Refining a minibinder against a phage-type nuclease domain

The starting design was a 74-residue minibinder that lay with its fourth strand along an exposed strand of its target, the Phage-Barnase-EndoU-ColicinE5/D-RelE like nuclease 3 domain-containing protein from Candidatus Nomurabacteria. All structures and binding effects described here come from computation, with nothing measured.

Target sequence: MKENSNFYVDENLKLKEYLEKAKTLYIKNNEIYCPYFQQKITLNSDGFNHLQFKPNRMPRNISAQIRKLSLLKRALEIIPKIGTLQEYRTRIEKVGKKGNDNFFKTKNVQYWGFHAILQDKKNKIIIVLKQIGDGKIIFWSVMADSKQKLYKDGIEEE

Starting binder sequence: MPKVTFSEFKEILRQLLEVAEELWAQGRDVSGSVELEVDGRKFYVKYELRGRRVRFYVYYFFNGDLHEQFFIID

A model of the two together, with the target as the first chain:
Amino acid sequence: MKENSNFYVDENLKLKEYLEKAKTLYIKNNEIYCPYFQQKITLNSDGFNHLQFKPNRMPRNISAQIRKLSLLKRALEIIPKIGTLQEYRTRIEKVGKKGNDNFFKTKNVQYWGFHAILQDKKNKIIIVLKQIGDGKIIFWSVMADSKQKLYKDGIEEE
Amino acid sequence: MPKVTFSEFKEILRQLLEVAEELWAQGRDVSGSVELEVDGRKFYVKYELRGRRVRFYVYYFFNGDLHEQFFIID
Repeated sequence: MKENSNFYVDENLKLKEYLEKAKTLYIKNNEIYCPYFQQKITLNSDGFNHLQFKPNRMPRNISAQIRKLSLLKRALEIIPKIGTLQEYRTRIEKVGKKGNDNFFKTKNVQYWGFHAILQDKKNKIIIVLKQIGDGKIIFWSVMADSKQKLYKDGIEEE
Repeated sequence: MPKVTFSEFKEILRQLLEVAEELWAQGRDVSGSVELEVDGRKFYVKYELRGRRVRFYVYYFFNGDLHEQFFIID
């Protein structure tokens, strides 16, 4: 950790600042009404952790975390104004632990990707919402550069 | 108002799941097109099955302009 330590320390301090702002946003906006669904979207720890960690539980690199966190406030401001779904994915996933019959329970998992153009009229973001079975719809992710996502193998992979 | 309401989305998805079931029964990769109708409103669909994943490219008109919506089912 001695080589390029000043650069690395700057990025870690920046990430800490973004994380603190994000925690404040999650507390302040733990539920947001979304007119598209006519119900509230929940901001919870699963979604917050997904901004920081990949599905394999490895941390996202620092710049990737900062990029997602820098878009968070705008994403939350857009959720109440969502009008057009662009991407949808559903799949059956194993959830929880094996039951008494030695099988995992499976549930349908749904992902909705809403594309929005930011106020600068140049930048696009994708807001991803997730629902497991009949559970709450949660805020799952935010990302930029929507063109690649239209032809990818799934918005939940990001 | 949404260009495609949540009610319309649910019916489109129901019909696309029926198409996916038929595609999975073929047991091989396929591509093609189909037209759907929801409450008199037409949706034009191109589909691609590769492996178990079905991609649906759904095209529709809203106020005279052509729009698209993507579905992935696996």

Binder residues F70, I72 and D74 made backbone hydrogen bonds to target Q86, Y88 and T90. The binder's first helix set F6 against target Y36 and F37, and F9 and L13 against target Y88. Binder D74 formed a salt bridge with target R89, as did binder R53 and R55 with target D153. Swap positions below always refer to the binder, and each variant was built on the baseline, the best design up to that point.

Q to M at position 69, in the fourth strand, gave stronger predicted binding than the starting design. Glutamine had only grazed target L85 and Q86, whereas methionine settled against L85, and binder F9 gained contact with target W112. A flexible, nonpolar side chain probably suited this greasy patch better than an amide. This variant became the baseline.

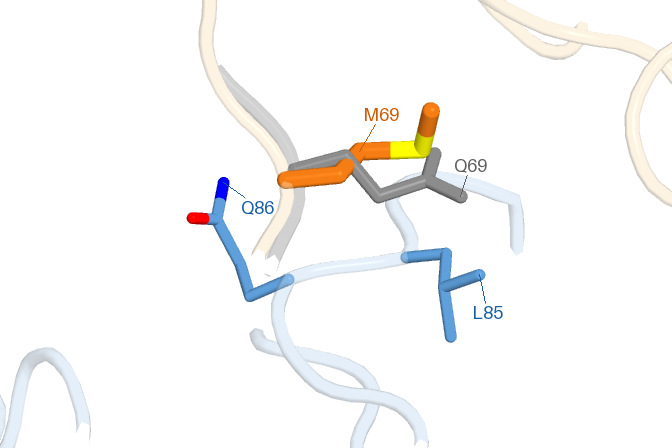
Q to M at position 69 near target L85 and Q86, with the old side chain gray, the new one orange and target residues blue. Only one of the repeated predictions is pictured each time, with dashes for its possible hydrogen bonds; the description keeps to bonds found in a majority of the models.

The L to V substitution at position 13 was neutral with respect to predicted affinity. Both side chains reached from the first helix to target Y88, so the shorter one apparently sufficed. The baseline kept leucine.

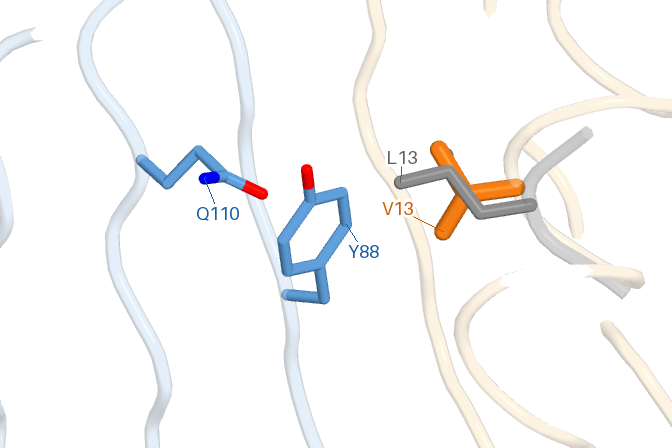
L to V at position 13, with target Y88 and Q110.

Applied to this binder, E to P at position 68 was predicted to be neutral for binding. Like glutamate, proline only brushed target L85 and Q86 from the fourth strand. A light touch on target Y151 and a new backbone hydrogen bond between binder K3 and target G83 brought no evident benefit, and the swap was dropped.

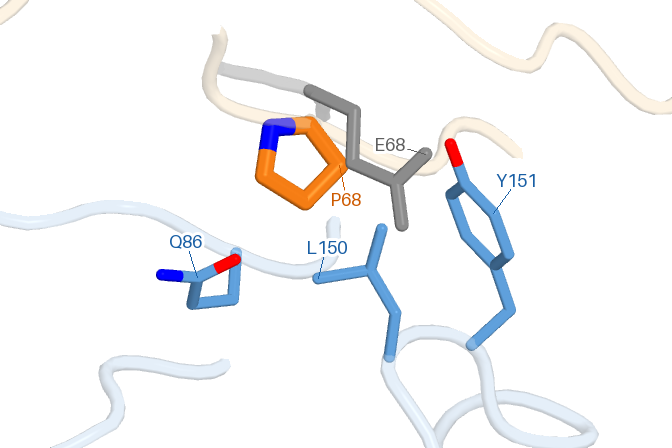
E to P at position 68, with target Q86, L150 and Y151.

A variant combining V to L at position 4, F to R at position 70 and I to Y at position 73 seemingly had far lower affinity than the baseline in the prediction. R70 kept the strand pairing and added salt bridges to target E87 and E156, while Y73 still lay against target T90. However, L4 lost valine's faint contact with target Y36, the binder moved, and binder F6 and R53 parted from target Y36 and D153 respectively. The new charge pairs may have come at the cost of the original fit, though no single swap could be blamed. All were discarded.

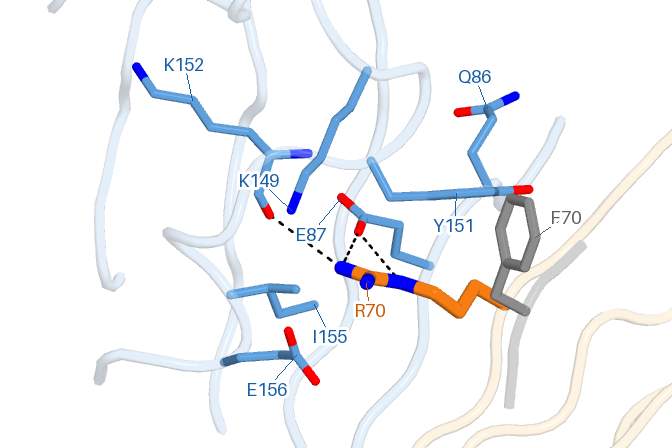
F to R at position 70, with target residues including E87, Y151, K152 and E156.

The predicted effect of M to Y at position 69 was much weaker binding. Tyrosine still met target L85, but binder F9 lost target W112. A broad, rigid ring perhaps disturbed packing that methionine could bend to accommodate, so M69 stayed.

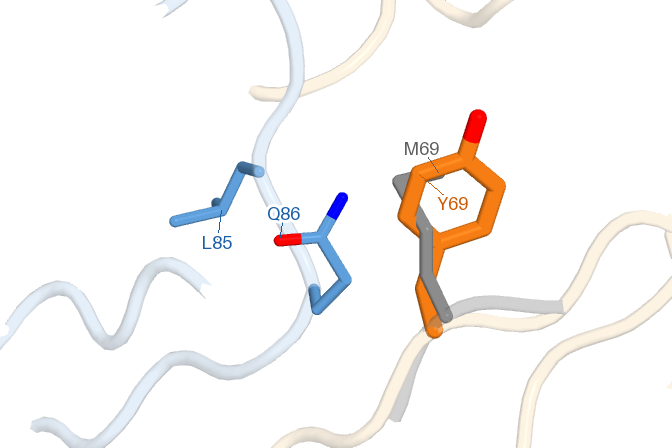
M to Y at position 69, with target L85 and Q86.

F to I at position 6 with D to N at position 74 gave weaker predicted binding than the baseline. Isoleucine retained target Y36 and F37, and binder V4 gained a backbone hydrogen bond to Y36. At the chain's end, however, uncharged asparagine lost the salt bridge to target R89 and the backbone bond to target T90. Binder R53 also let go of target D153. The missing charge was a plausible cause, although the lost ring could have contributed. Neither swap was kept.

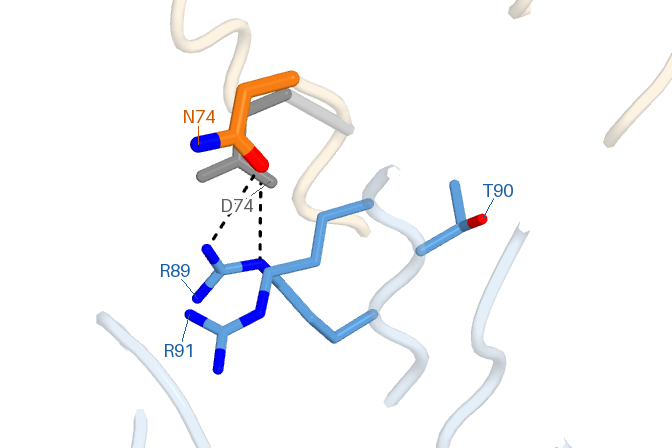
D to N at position 74, with target R89, T90 and R91.

Together, F to G at position 6, F to A at position 9 and R to Q at position 53 greatly reduced predicted affinity. Glycine scarcely reached target Y36, and alanine traded target L85, Y88 and W112 for Y36. In the third strand, glutamine could not maintain the salt bridge to target D153. The binder settled differently, presumably because so much nonpolar surface and a charge had gone at once. The baseline stood.

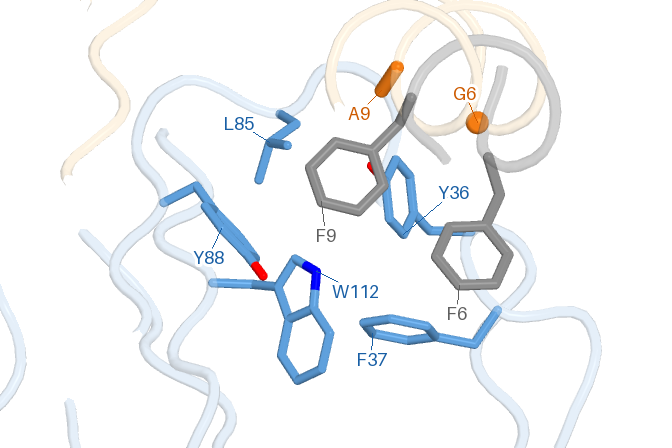
F to A at position 9 and F to G at position 6, with target Y36, F37, L85, Y88 and W112.

On its own, F to A at position 6 was predicted to be highly detrimental to binding. The methyl group held neither target Y36 nor F37. The damage also spread, as binder F9 lost target W112 and binder M69 lost target L85. This suggested that the ring supported a whole cluster of nonpolar contacts, and it was retained.

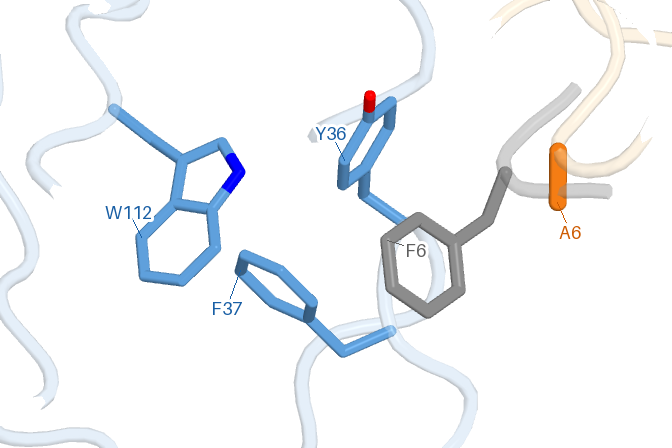
F to A at position 6, with target Y36, F37 and W112.

With F to V at position 6 and R to N at position 53, modelled affinity appeared far lower than the baseline's. Valine reached target Y36 but not F37, asparagine gave up the salt bridge to target D153, and the binder changed position. New contacts from binder K3 to target T84 evidently did not compensate. Either shortened side chain could have been responsible, and both were set aside.

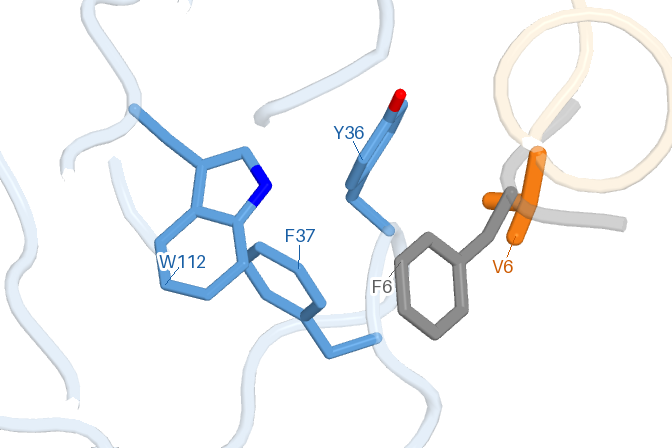
F to V at position 6, with target Y36, F37 and W112.

When F to Y at position 9, R to K at position 53 and I to F at position 72 were combined, the predicted effect was much weaker binding. Y9 kept target L85 and Y88 and hydrogen-bonded to target W112, while F72 preserved the strand pairing and spread onto target E87 and G154. Lysine, despite its positive charge, made no lasting target contact. Losing the bridge to target D153, or fitting a hydroxyl or a larger ring into the interface, might explain the result. None was carried forward.

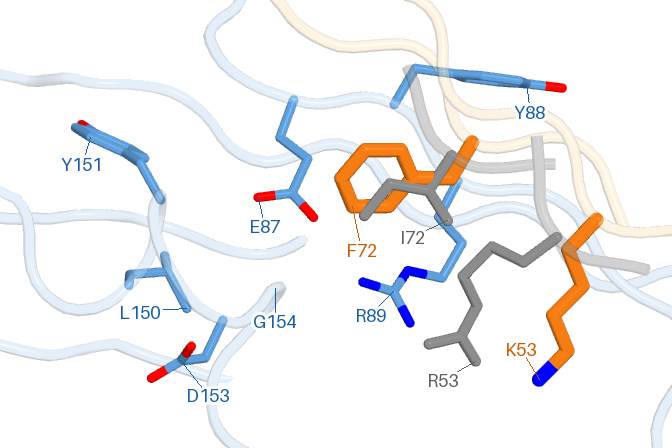
I to F at position 72 and R to K at position 53, with target residues including E87, R89, D153 and G154.

V to F at position 4 was equivalent to the baseline in predicted binding. This loop residue exchanged a glancing contact with target Y36 for firmer contact with target L85, and binder K3 met target T84. These additions did not explain the unchanged result, and valine remained.

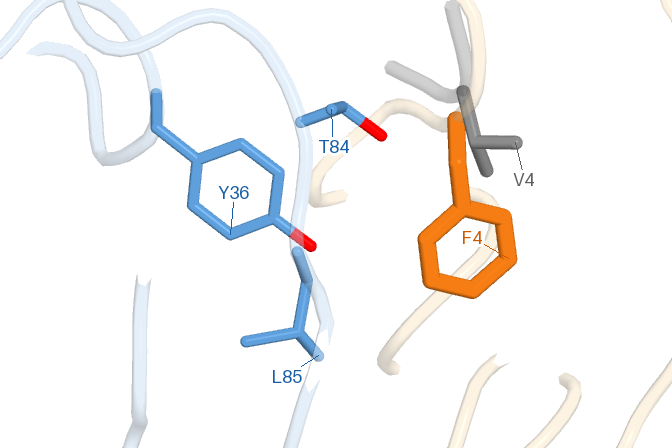
V to F at position 4, with target Y36, T84 and L85.

Substituting T to P at position 5, F to Y at position 6 and D to E at position 74 enhanced predicted affinity. Proline, like threonine, only skimmed target Y36, and tyrosine kept the ring against target Y36 and F37. The longer glutamate held target R89 and T90 while also forming a salt bridge with target R91. Elsewhere, binder V4 gained a backbone hydrogen bond to target Y36, and binder F70 met target E87. Glutamate's reach was an appealing explanation, but proline might also have stiffened the loop before the helix. All three entered the baseline.

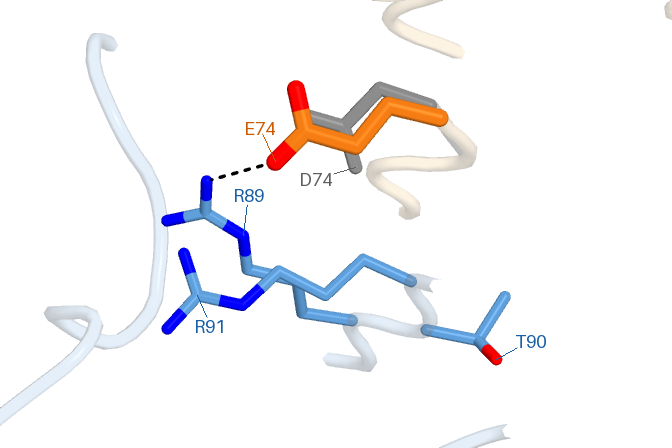
D to E at position 74, with target R89, T90 and R91.

In this background, F to Y at position 71 was predicted to be neutral for binding. Either ring rested on target Y88 from the fourth strand, and the hydroxyl found no evident partner. Binder F70 lost target E87 at no apparent cost. The swap was not adopted.

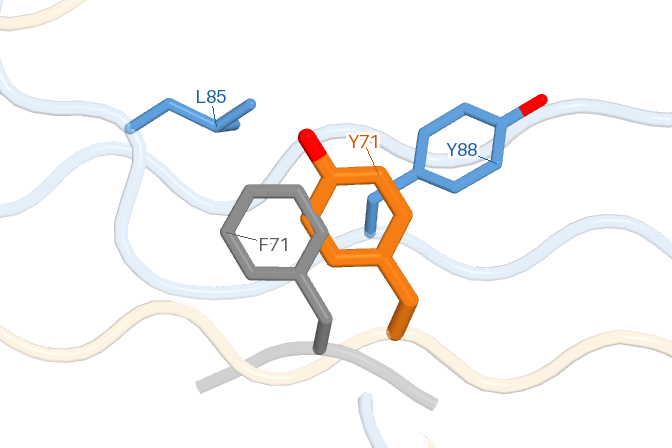
F to Y at position 71, with target L85 and Y88.

The variant with E to R at position 68 and F to L at position 70 seemingly had higher affinity than the baseline, as computed. Both old side chains had leaned on target Y151, and neither replacement did. R68 lightly touched target L85 and Q86, while L70 kept the backbone bonds and the contact with target E87. The contacts did not account for the gain, although a more positive binder might have suited nearby acidic target residues. Both swaps joined the baseline.

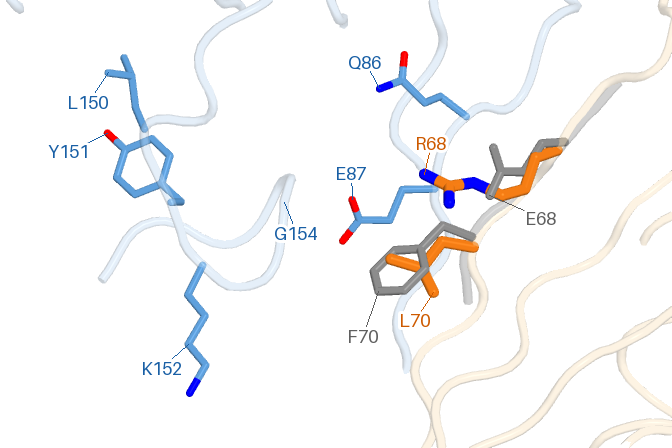
F to L at position 70 and E to R at position 68, with target Q86, E87, Y151 and their neighbors.

The expected effect of reverting Y to F at position 6 was that modelled binding became neither stronger nor weaker. Both rings covered target Y36 and F37, implying that the hydroxyl mattered little and was probably not behind the earlier gain. Tyrosine stayed.

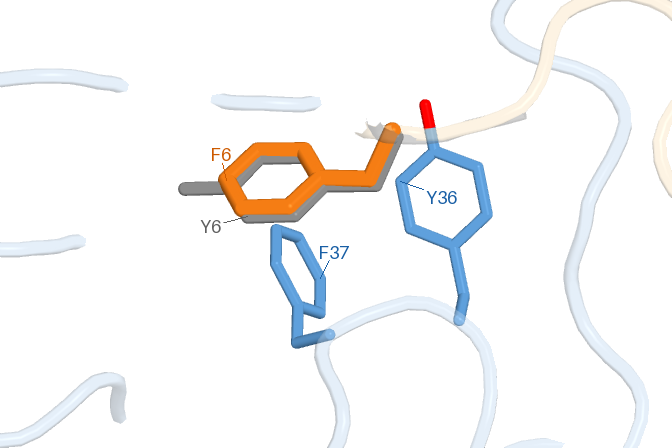
Y to F at position 6, with target Y36 and F37.

F to Y at position 61 matched the baseline in predicted binding. This third-strand position had no persistent target contact with either ring, so the hydroxyl presumably had nothing to engage. The baseline was unchanged.

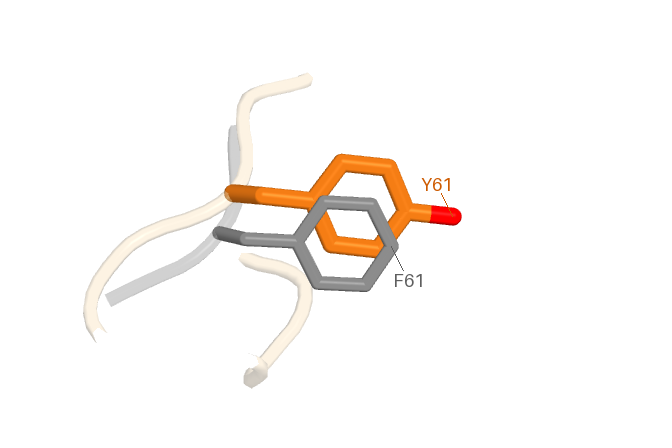
F to Y at position 61, with no target residue close enough to be drawn.

The K to R substitution at position 3 left predicted affinity about the same. Lysine had hydrogen-bonded to target T84, whereas arginine merely grazed target G83 and T84, suggesting that this loop's bond was dispensable. Lysine was kept.

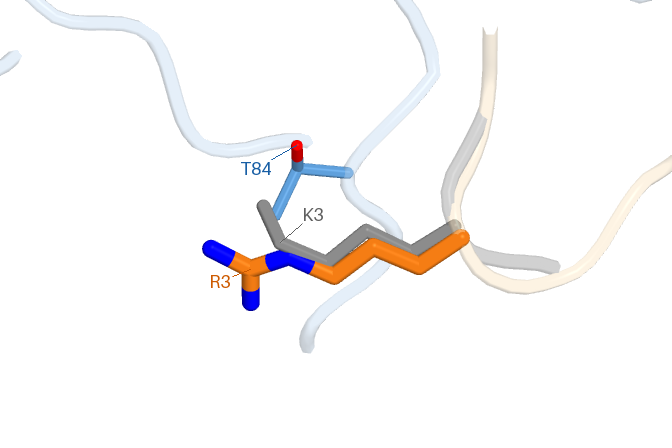
K to R at position 3, with target T84.

The best design overall carried P5, Y6, R68, M69, L70 and E74. Its interface was modelled with confidence, and it was predicted to bind far better than the starting design.

Final binder sequence: MPKVPYSEFKEILRQLLEVAEELWAQGRDVSGSVELEVDGRKFYVKYELRGRRVRFYVYYFFNGDLHRMLFIIE

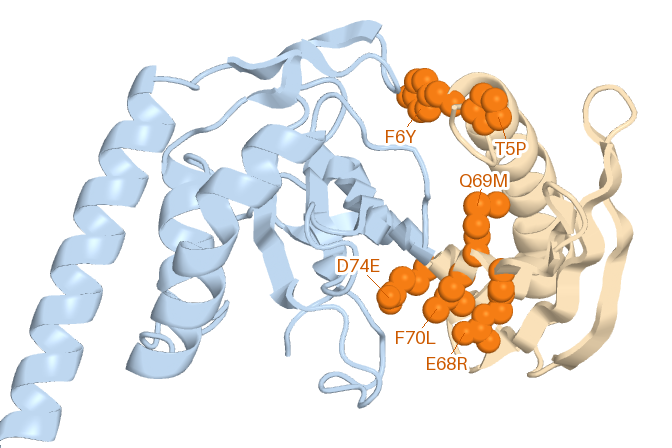
The whole final complex, with the target pale blue, the binder pale orange and side chains that differ from the start as orange spheres.

For this target, the predictions favored a binder strand pairing with target Q86, Y88 and T90 through positions 70, 72 and 74, beside a nonpolar cluster. That cluster did best with an aromatic ring at position 6 against target Y36 and F37, and with flexible methionine at position 69 against target L85. The favored designs also kept F9 against target L85, Y88 and W112, and I72 against target R89. Among the charges, they retained an acid at position 74 for target R89 and arginines at positions 53 and 55 for target D153. Positions 9, 53, 72 and 74 were changed only in combinations, however, and position 55 never, so those preferences were less certain, as were the separate merits of P5, R68 and L70. Positions 3, 4, 13, 61 and 71 tolerated the single swaps tried. The predictions argued against a small side chain at position 6, a tyrosine at position 69, and adding contacts at the expense of the binder's original seating.